Scientist: The target is a metal-dependent hydrolase from Micrococcales: MTSFSDAPPTEPAPAPPVEIRRSARRRRTVSAVWQDGRIVVSVPASGTPAQERAWVATMVARLTAQRDRQAAQDGPDGLAARAEAVSRLHLGGRARPASVRWVDNQTTRWGSATPGRGTIRLSTQLQGMPDWVIDYVLLHELAHLLEPGHGPRFQALLAGYPRLAEAKAFLAGASFAARRRLTGDHTED

The starting design is a 65-residue minibinder: MKRILELEIDDDGVFPYEFEYDENEPSTLTIEILRLTDDGVEIITIKLEYDPKTDTLTITIKKVR

Structure prediction before any mutation:
């Protein structure tokens, strides 16, 4: 009997304030930038209300994602910020780890989660791999904070990841190569 | 400290963007631009990054389809 974990959705991070500036000179460009804690979207004054709504929605999504990605790369605790960004983008912000750390002594798994403590560990062997591979491992471990098994509920949490099959294949290849070195008798040059 | 990036795309005129940074801390400004063309929409991302360790400002411009 699989217990259904039906916690109410945790509150996502609040949507940022948005300021729309309409410019008569703009004809063919829309721009957006973070300024003073708000997203400032500058649009052509000649746009229809429907066009304006679409432009603003696009820009808010892009700036929010870019800020989260930049924070993950630049902070002194960058792995934790990166995990928060992945949770926000793919899990609605519902997975909120207490800690996320790189570990050196995890050669048989790429990552692990301890849901009771809210901790995530990633193998330092992931460092240098493509970002979309590292983000997949983070998503996988973050999803375990919400669904501990690998059943349909867990799989549904991962299903929207754009490069899911590619990331899995990359890691399978990396595991195969690492396994051959660890088990001895190298048959190659 | 503030620097102003002035940007002109097509004939839409020159628009300023303020980059506020602390000379002692890393800082980043990202400007996202939708360029409305006859063939659809083109996205341009402009990223300013200040590194206080080297006192270097890097500007990266990337087109995304």

Where do they meet?

Colleague: Binder strand 3 runs along a target strand and its adjoining loop, with binder E32, L34 and L36 making backbone hydrogen bonds to target A32, V30 and R28. Their side chains reach a helical surface that includes target W55, M59 and R62. Binder D12 hydrogen-bonds to the backbone of target R27, R28 and T29. All structures and binding outcomes here are computed predictions, and none is measured.

Scientist: With the start as the current lead, what does I9H+D12Y+E32F do?

Colleague: The modelled interaction gets weaker. Binder Y12 touches target T29 but lacks the aspartate's hydrogen bonds, and binder H9 loses contact. Binder F32 keeps its backbone pairing and helix packing but gives up the salt bridge to target R62. The missing polar contacts are a likely cause.

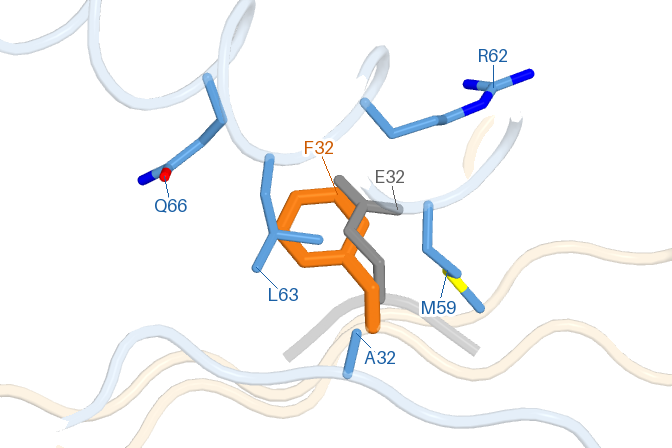
E32F is shown with the old side chain gray, the new one orange, and target A32, M59, R62, L63 and Q66 blue. These views use one predicted model apiece and draw its polar contacts as dashes; a bond that most other predictions lack is treated as absent in the text.

Scientist: And I9Y+D12N+Y17L?

Colleague: That is a predicted loss. Binder N12 has no lasting contact despite resembling aspartate, which suggests that negative charge suits the target's arginine-rich loop. But binder L17 also loses the tyrosine's hydrogen bonds to target R26 and S31, and binder Y9 only grazes target T29.

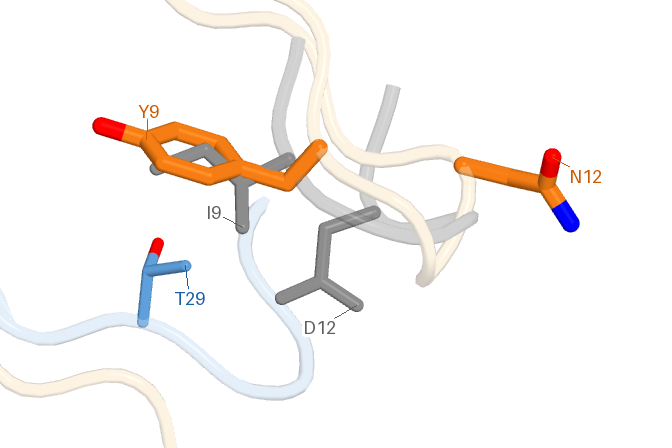
D12N and I9Y are shown near target T29.

Scientist: How does I9F+F15L+D38W+E49L fare?

Colleague: It is disfavored by the calculation. The binder shifts, and its position 15 moves from target R26 to target R21 and V40. Binder W38 gains packing against target R28 while binder D12 loses it, and contacts with target V33 and Q66 are shed. The new packing apparently fails to compensate.

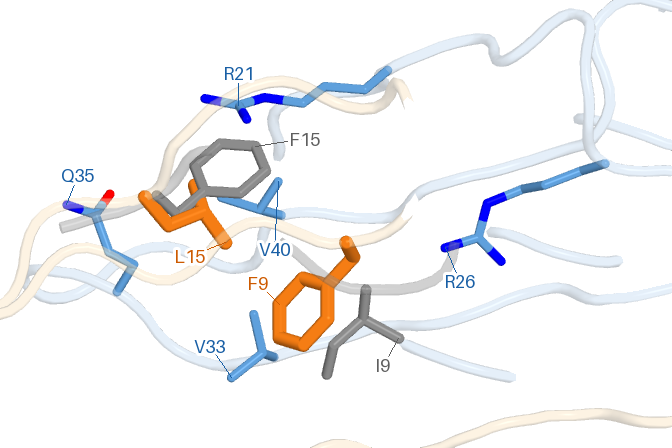
F15L and I9F appear with target R21, R26 and V40.

Scientist: What about I33F+L36A+V64A?

Colleague: A large predicted loss, with no reliable placement of the binder. In the current lead, L36 rests against target R28 and W55, and alanine is probably too short to do so. The other replacements may contribute, although both positions were only lightly engaged.

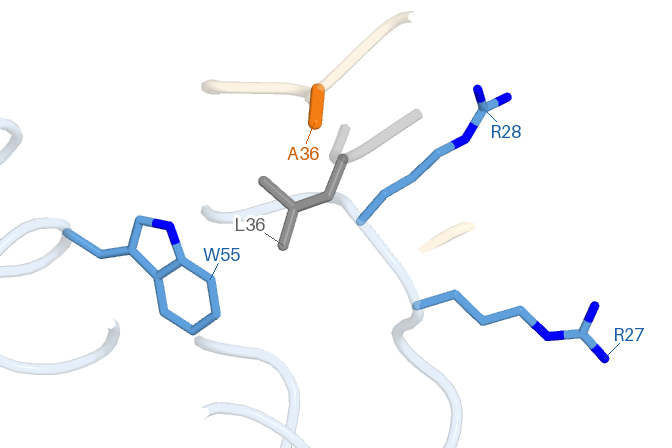
L36A is shown beside target R27, R28 and W55.

Scientist: What happens with G13L+Y17F+L34N?

Colleague: It is predicted to be highly damaging. The binding arrangement is uncertain, so only the old contacts offer clues. Binder L34 lies among target V30, W55, T58 and M59, a mostly nonpolar patch that would poorly satisfy asparagine's amide. Y17F also removes a hydrogen-bonding hydroxyl.

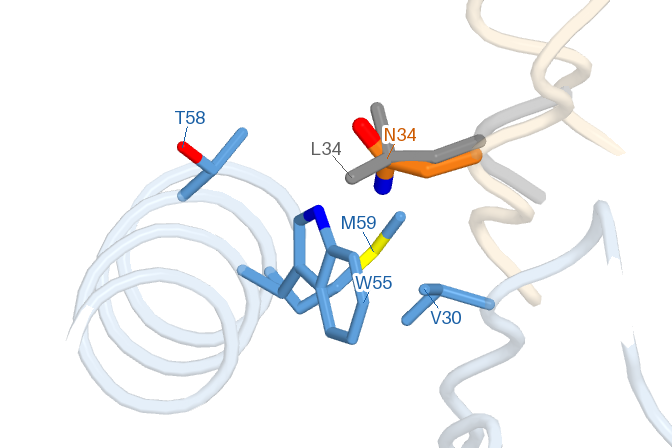
L34N is overlaid on the earlier pose among target V30, W55, T58 and M59.

Scientist: And E32P+L34R+R35Q?

Colleague: The calculation strongly disfavors it and finds no convincing complex. Proline lacks the backbone NH used in strand pairing, so it may disrupt the link to target A32, and it cannot form a salt bridge. L34R meanwhile brings charge to the nonpolar patch.

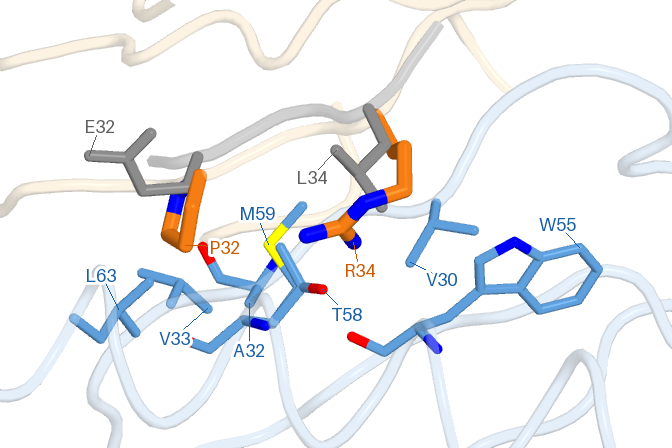
L34R and E32P are overlaid on the earlier pose near target V30, A32, W55 and M59.

Scientist: What comes of I9N+F15D+T28S+L36Q?

Colleague: This mutant is predicted to be deleterious. Binder Q36 keeps the backbone bond to target R28 but loses the leucine's packing there and against target W55. Binder D15 leaves target R26, and binder D12 loses its bonds to the backbone of target R27 and R28. The modelled hold on that loop seems to loosen.

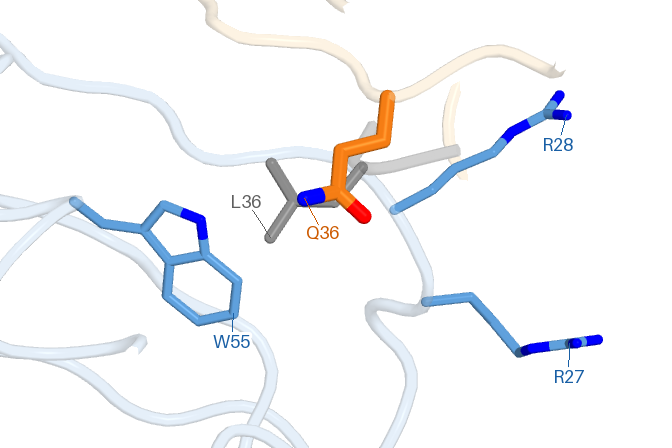
L36Q appears with target R27, R28 and W55.

Scientist: How about D12P+D38F+I43L?

Colleague: The modelled interaction gets much weaker, and no trustworthy pose emerges. Proline cannot reproduce the aspartate's hydrogen bonds and may reshape the binder loop. That is a plausible cause, though this mutant doesn't isolate it.

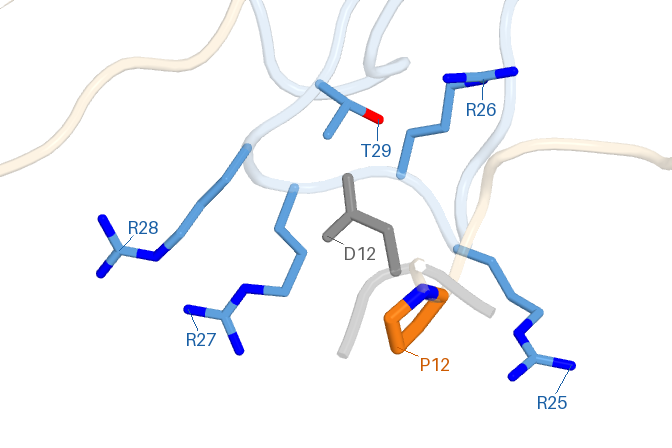
D12P is overlaid on the earlier pose beside target R25 through T29.

Scientist: What does I33W+L34K+I43L give?

Colleague: A large predicted loss, leaving the binder's position unresolved. Lysine would place a charge where leucine met target V30 and M59. Tryptophan also adds bulk near target T29 and S31, which could crowd the paired strands.

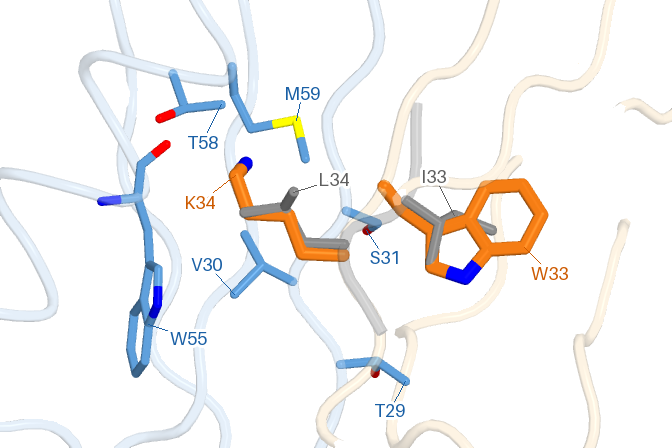
L34K and I33W are overlaid on the earlier pose near target T29, V30, S31, W55 and M59.

Scientist: And L29E+E32F+L34F?

Colleague: It is strongly disfavored by the calculation, with no dependable model of the complex. Phenylalanine keeps binder position 34 hydrophobic, so shape may matter there too. However, the mutant also removes the charge partner of target R62 and puts an acid where leucine touched target V33.

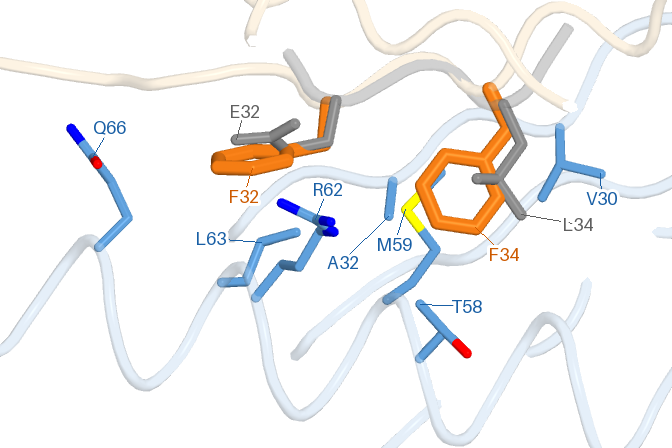
E32F and L34F are shown with target V30, A32, M59 and R62.

Scientist: What is the result for L5I+N24D+L29G+L34E?

Colleague: It is predicted to be severely deleterious. The binder docks differently: its E34 pairs with target A32 and forms a salt bridge to target R62, the role binder E32 had. This suggests the strand slips to give glutamate a charged partner. Binder G29 loses contact with target V33, while binder I5 and D24 stay out of the interface.

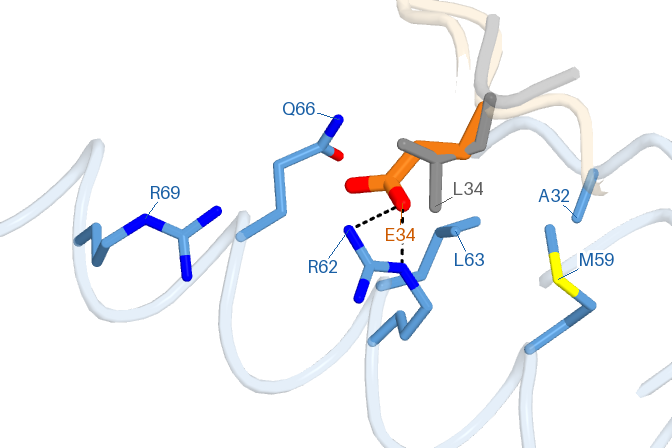
L34E appears with target A32, R62 and L63, the old binder overlaid on the new pose.

Scientist: How does Y17H+T28I+L29P+T30E do?

Colleague: The modelled interaction is far weaker, and the pose is too uncertain to interpret. Proline could distort binder strand 3, and histidine may not reach target R26 and S31 as tyrosine did.

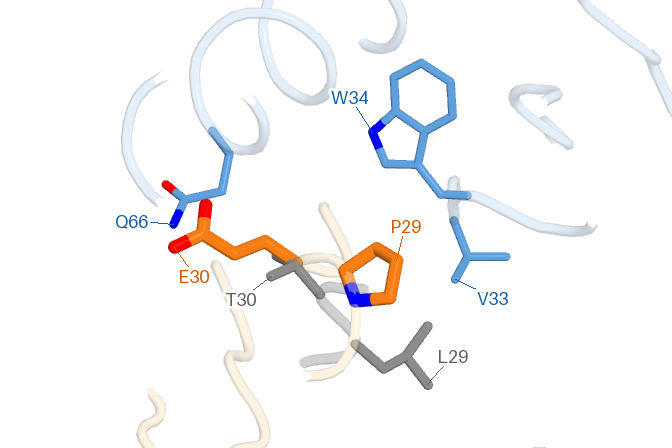
T30E and L29P are overlaid on the earlier pose near target V33, W34 and Q66.

Scientist: What about F15Q+I43F+I61T?

Colleague: That is a predicted gain, and it becomes the current lead. Binder F43 reaches target T58 as well as target R62, so the larger ring may cover the helix better. Binder Q15 still lies against target R26, and binder T61 makes no lasting contact. Nearby packing rearranges: binder I31 replaces L29 against target V33, and binder I33 meets target T29, while some packing against target V30 and Q66 is lost. No single replacement can take the credit.

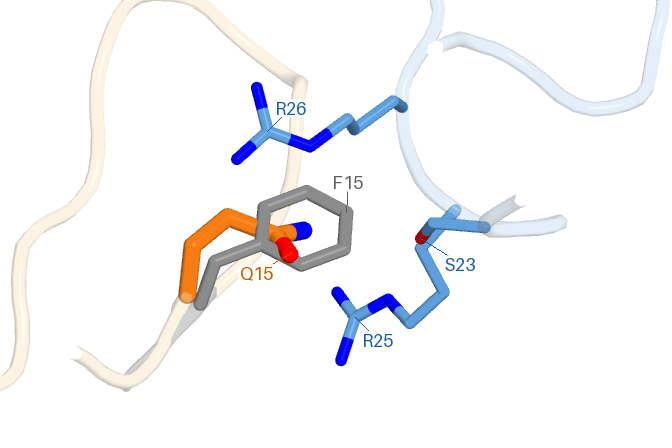
F15Q is shown near target S23, R25 and R26.

Scientist: On that background, what does E6R+N24D+L29F+T30I do?

Colleague: It is predicted to be advantageous, so these replacements also join the current lead. Binder I30 settles against target Q66, which threonine only brushed, perhaps by offering more nonpolar surface to the glutamine's methylene groups. The other new side chains make no persistent target contact. Binder V14 now meets target R26 and T29, while binder I9 and Q15 lose their packing and Y17 loses its bond to target R26, so indirect effects may matter too.

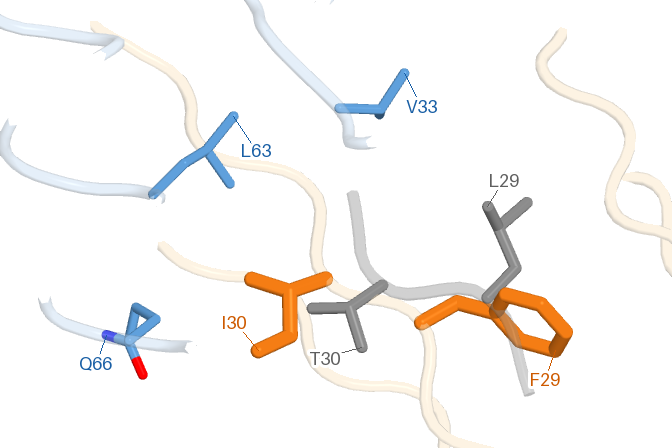
T30I and L29F appear with target V33, L63 and Q66.

Scientist: And E23D+P26D+I30G+F43I?

Colleague: The predicted loss is large. Binder G30 has no side chain to lay against target Q66, and binder I43 keeps target R62 but loses target T58. That fits the idea that helix coverage helps, though glycine may also destabilize the strand, and the loop replacements cannot be excluded.

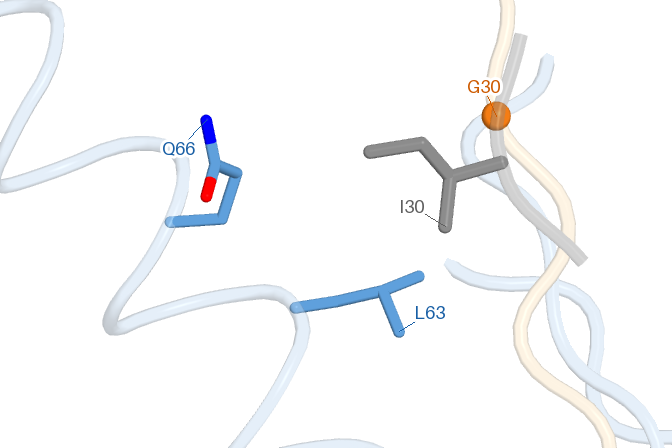
I30G is shown beside target L63 and Q66.

Scientist: What happens with D12W+F19W+I33H?

Colleague: The calculation strongly disfavors it. Binder W12 loses the aspartate's hydrogen bonds, binder W19 gives up the phenylalanine's contact with target V33, and binder Y17 no longer bonds to target S31. Binder H33 gains a bond to that serine and packing against target T29, apparently too little in exchange.

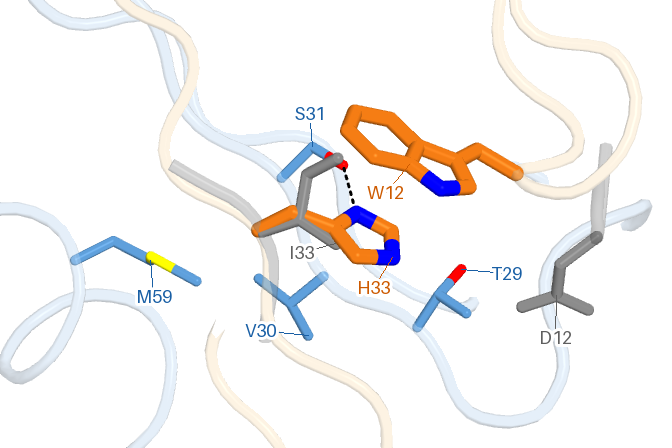
D12W and I33H appear with target T29, V30, S31 and M59.

Scientist: Which design comes out best overall?

Colleague: The one combining F15Q+I43F+I61T with E6R+N24D+L29F+T30I, a large predicted gain over the start, with a confidently modelled interface: MKRILRLEIDDDGVQPYEFEYDEDEPSTFIIEILRLTDDGVEFITIKLEYDPKTDTLTITTKKVR

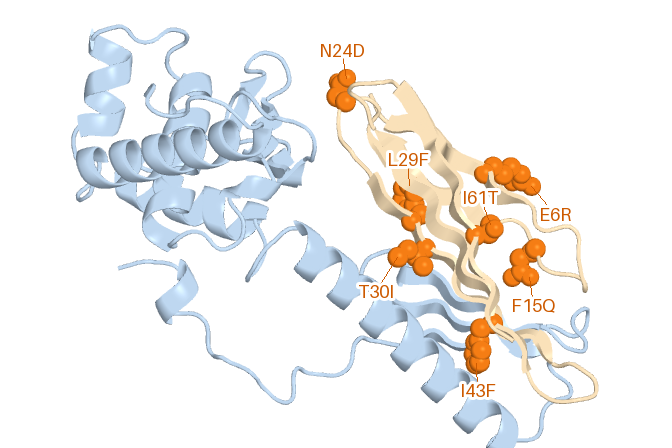
The whole final complex shows the target in pale blue, the binder in pale orange, and side chains that differ from the start as orange spheres.

Scientist: So what does this target want from a binder?

Colleague: The predictions favor a strand that pairs through binder positions 32, 34 and 36, with glutamate at 32 for target R62, leucine at 34 for target V30 and M59, and leucine at 36 for target R28 and W55. They favor aspartate at binder 12 to bond with the backbone of the arginine-rich loop, and tyrosine at binder 17 for target S31. Around that core they favor hydrophobic cover: binder V14 on target R26 and T29, binder F19 and I31 on target V33, binder I30 on target Q66, and binder F43 on target T58 and R62.

They disfavor mutants that replace binder D12, put polar, charged or aromatic residues at 34, trade away the leucine at 36, or bring proline or glycine into strand 3. Every mutant carries several replacements, so each of these preferences remains an inference.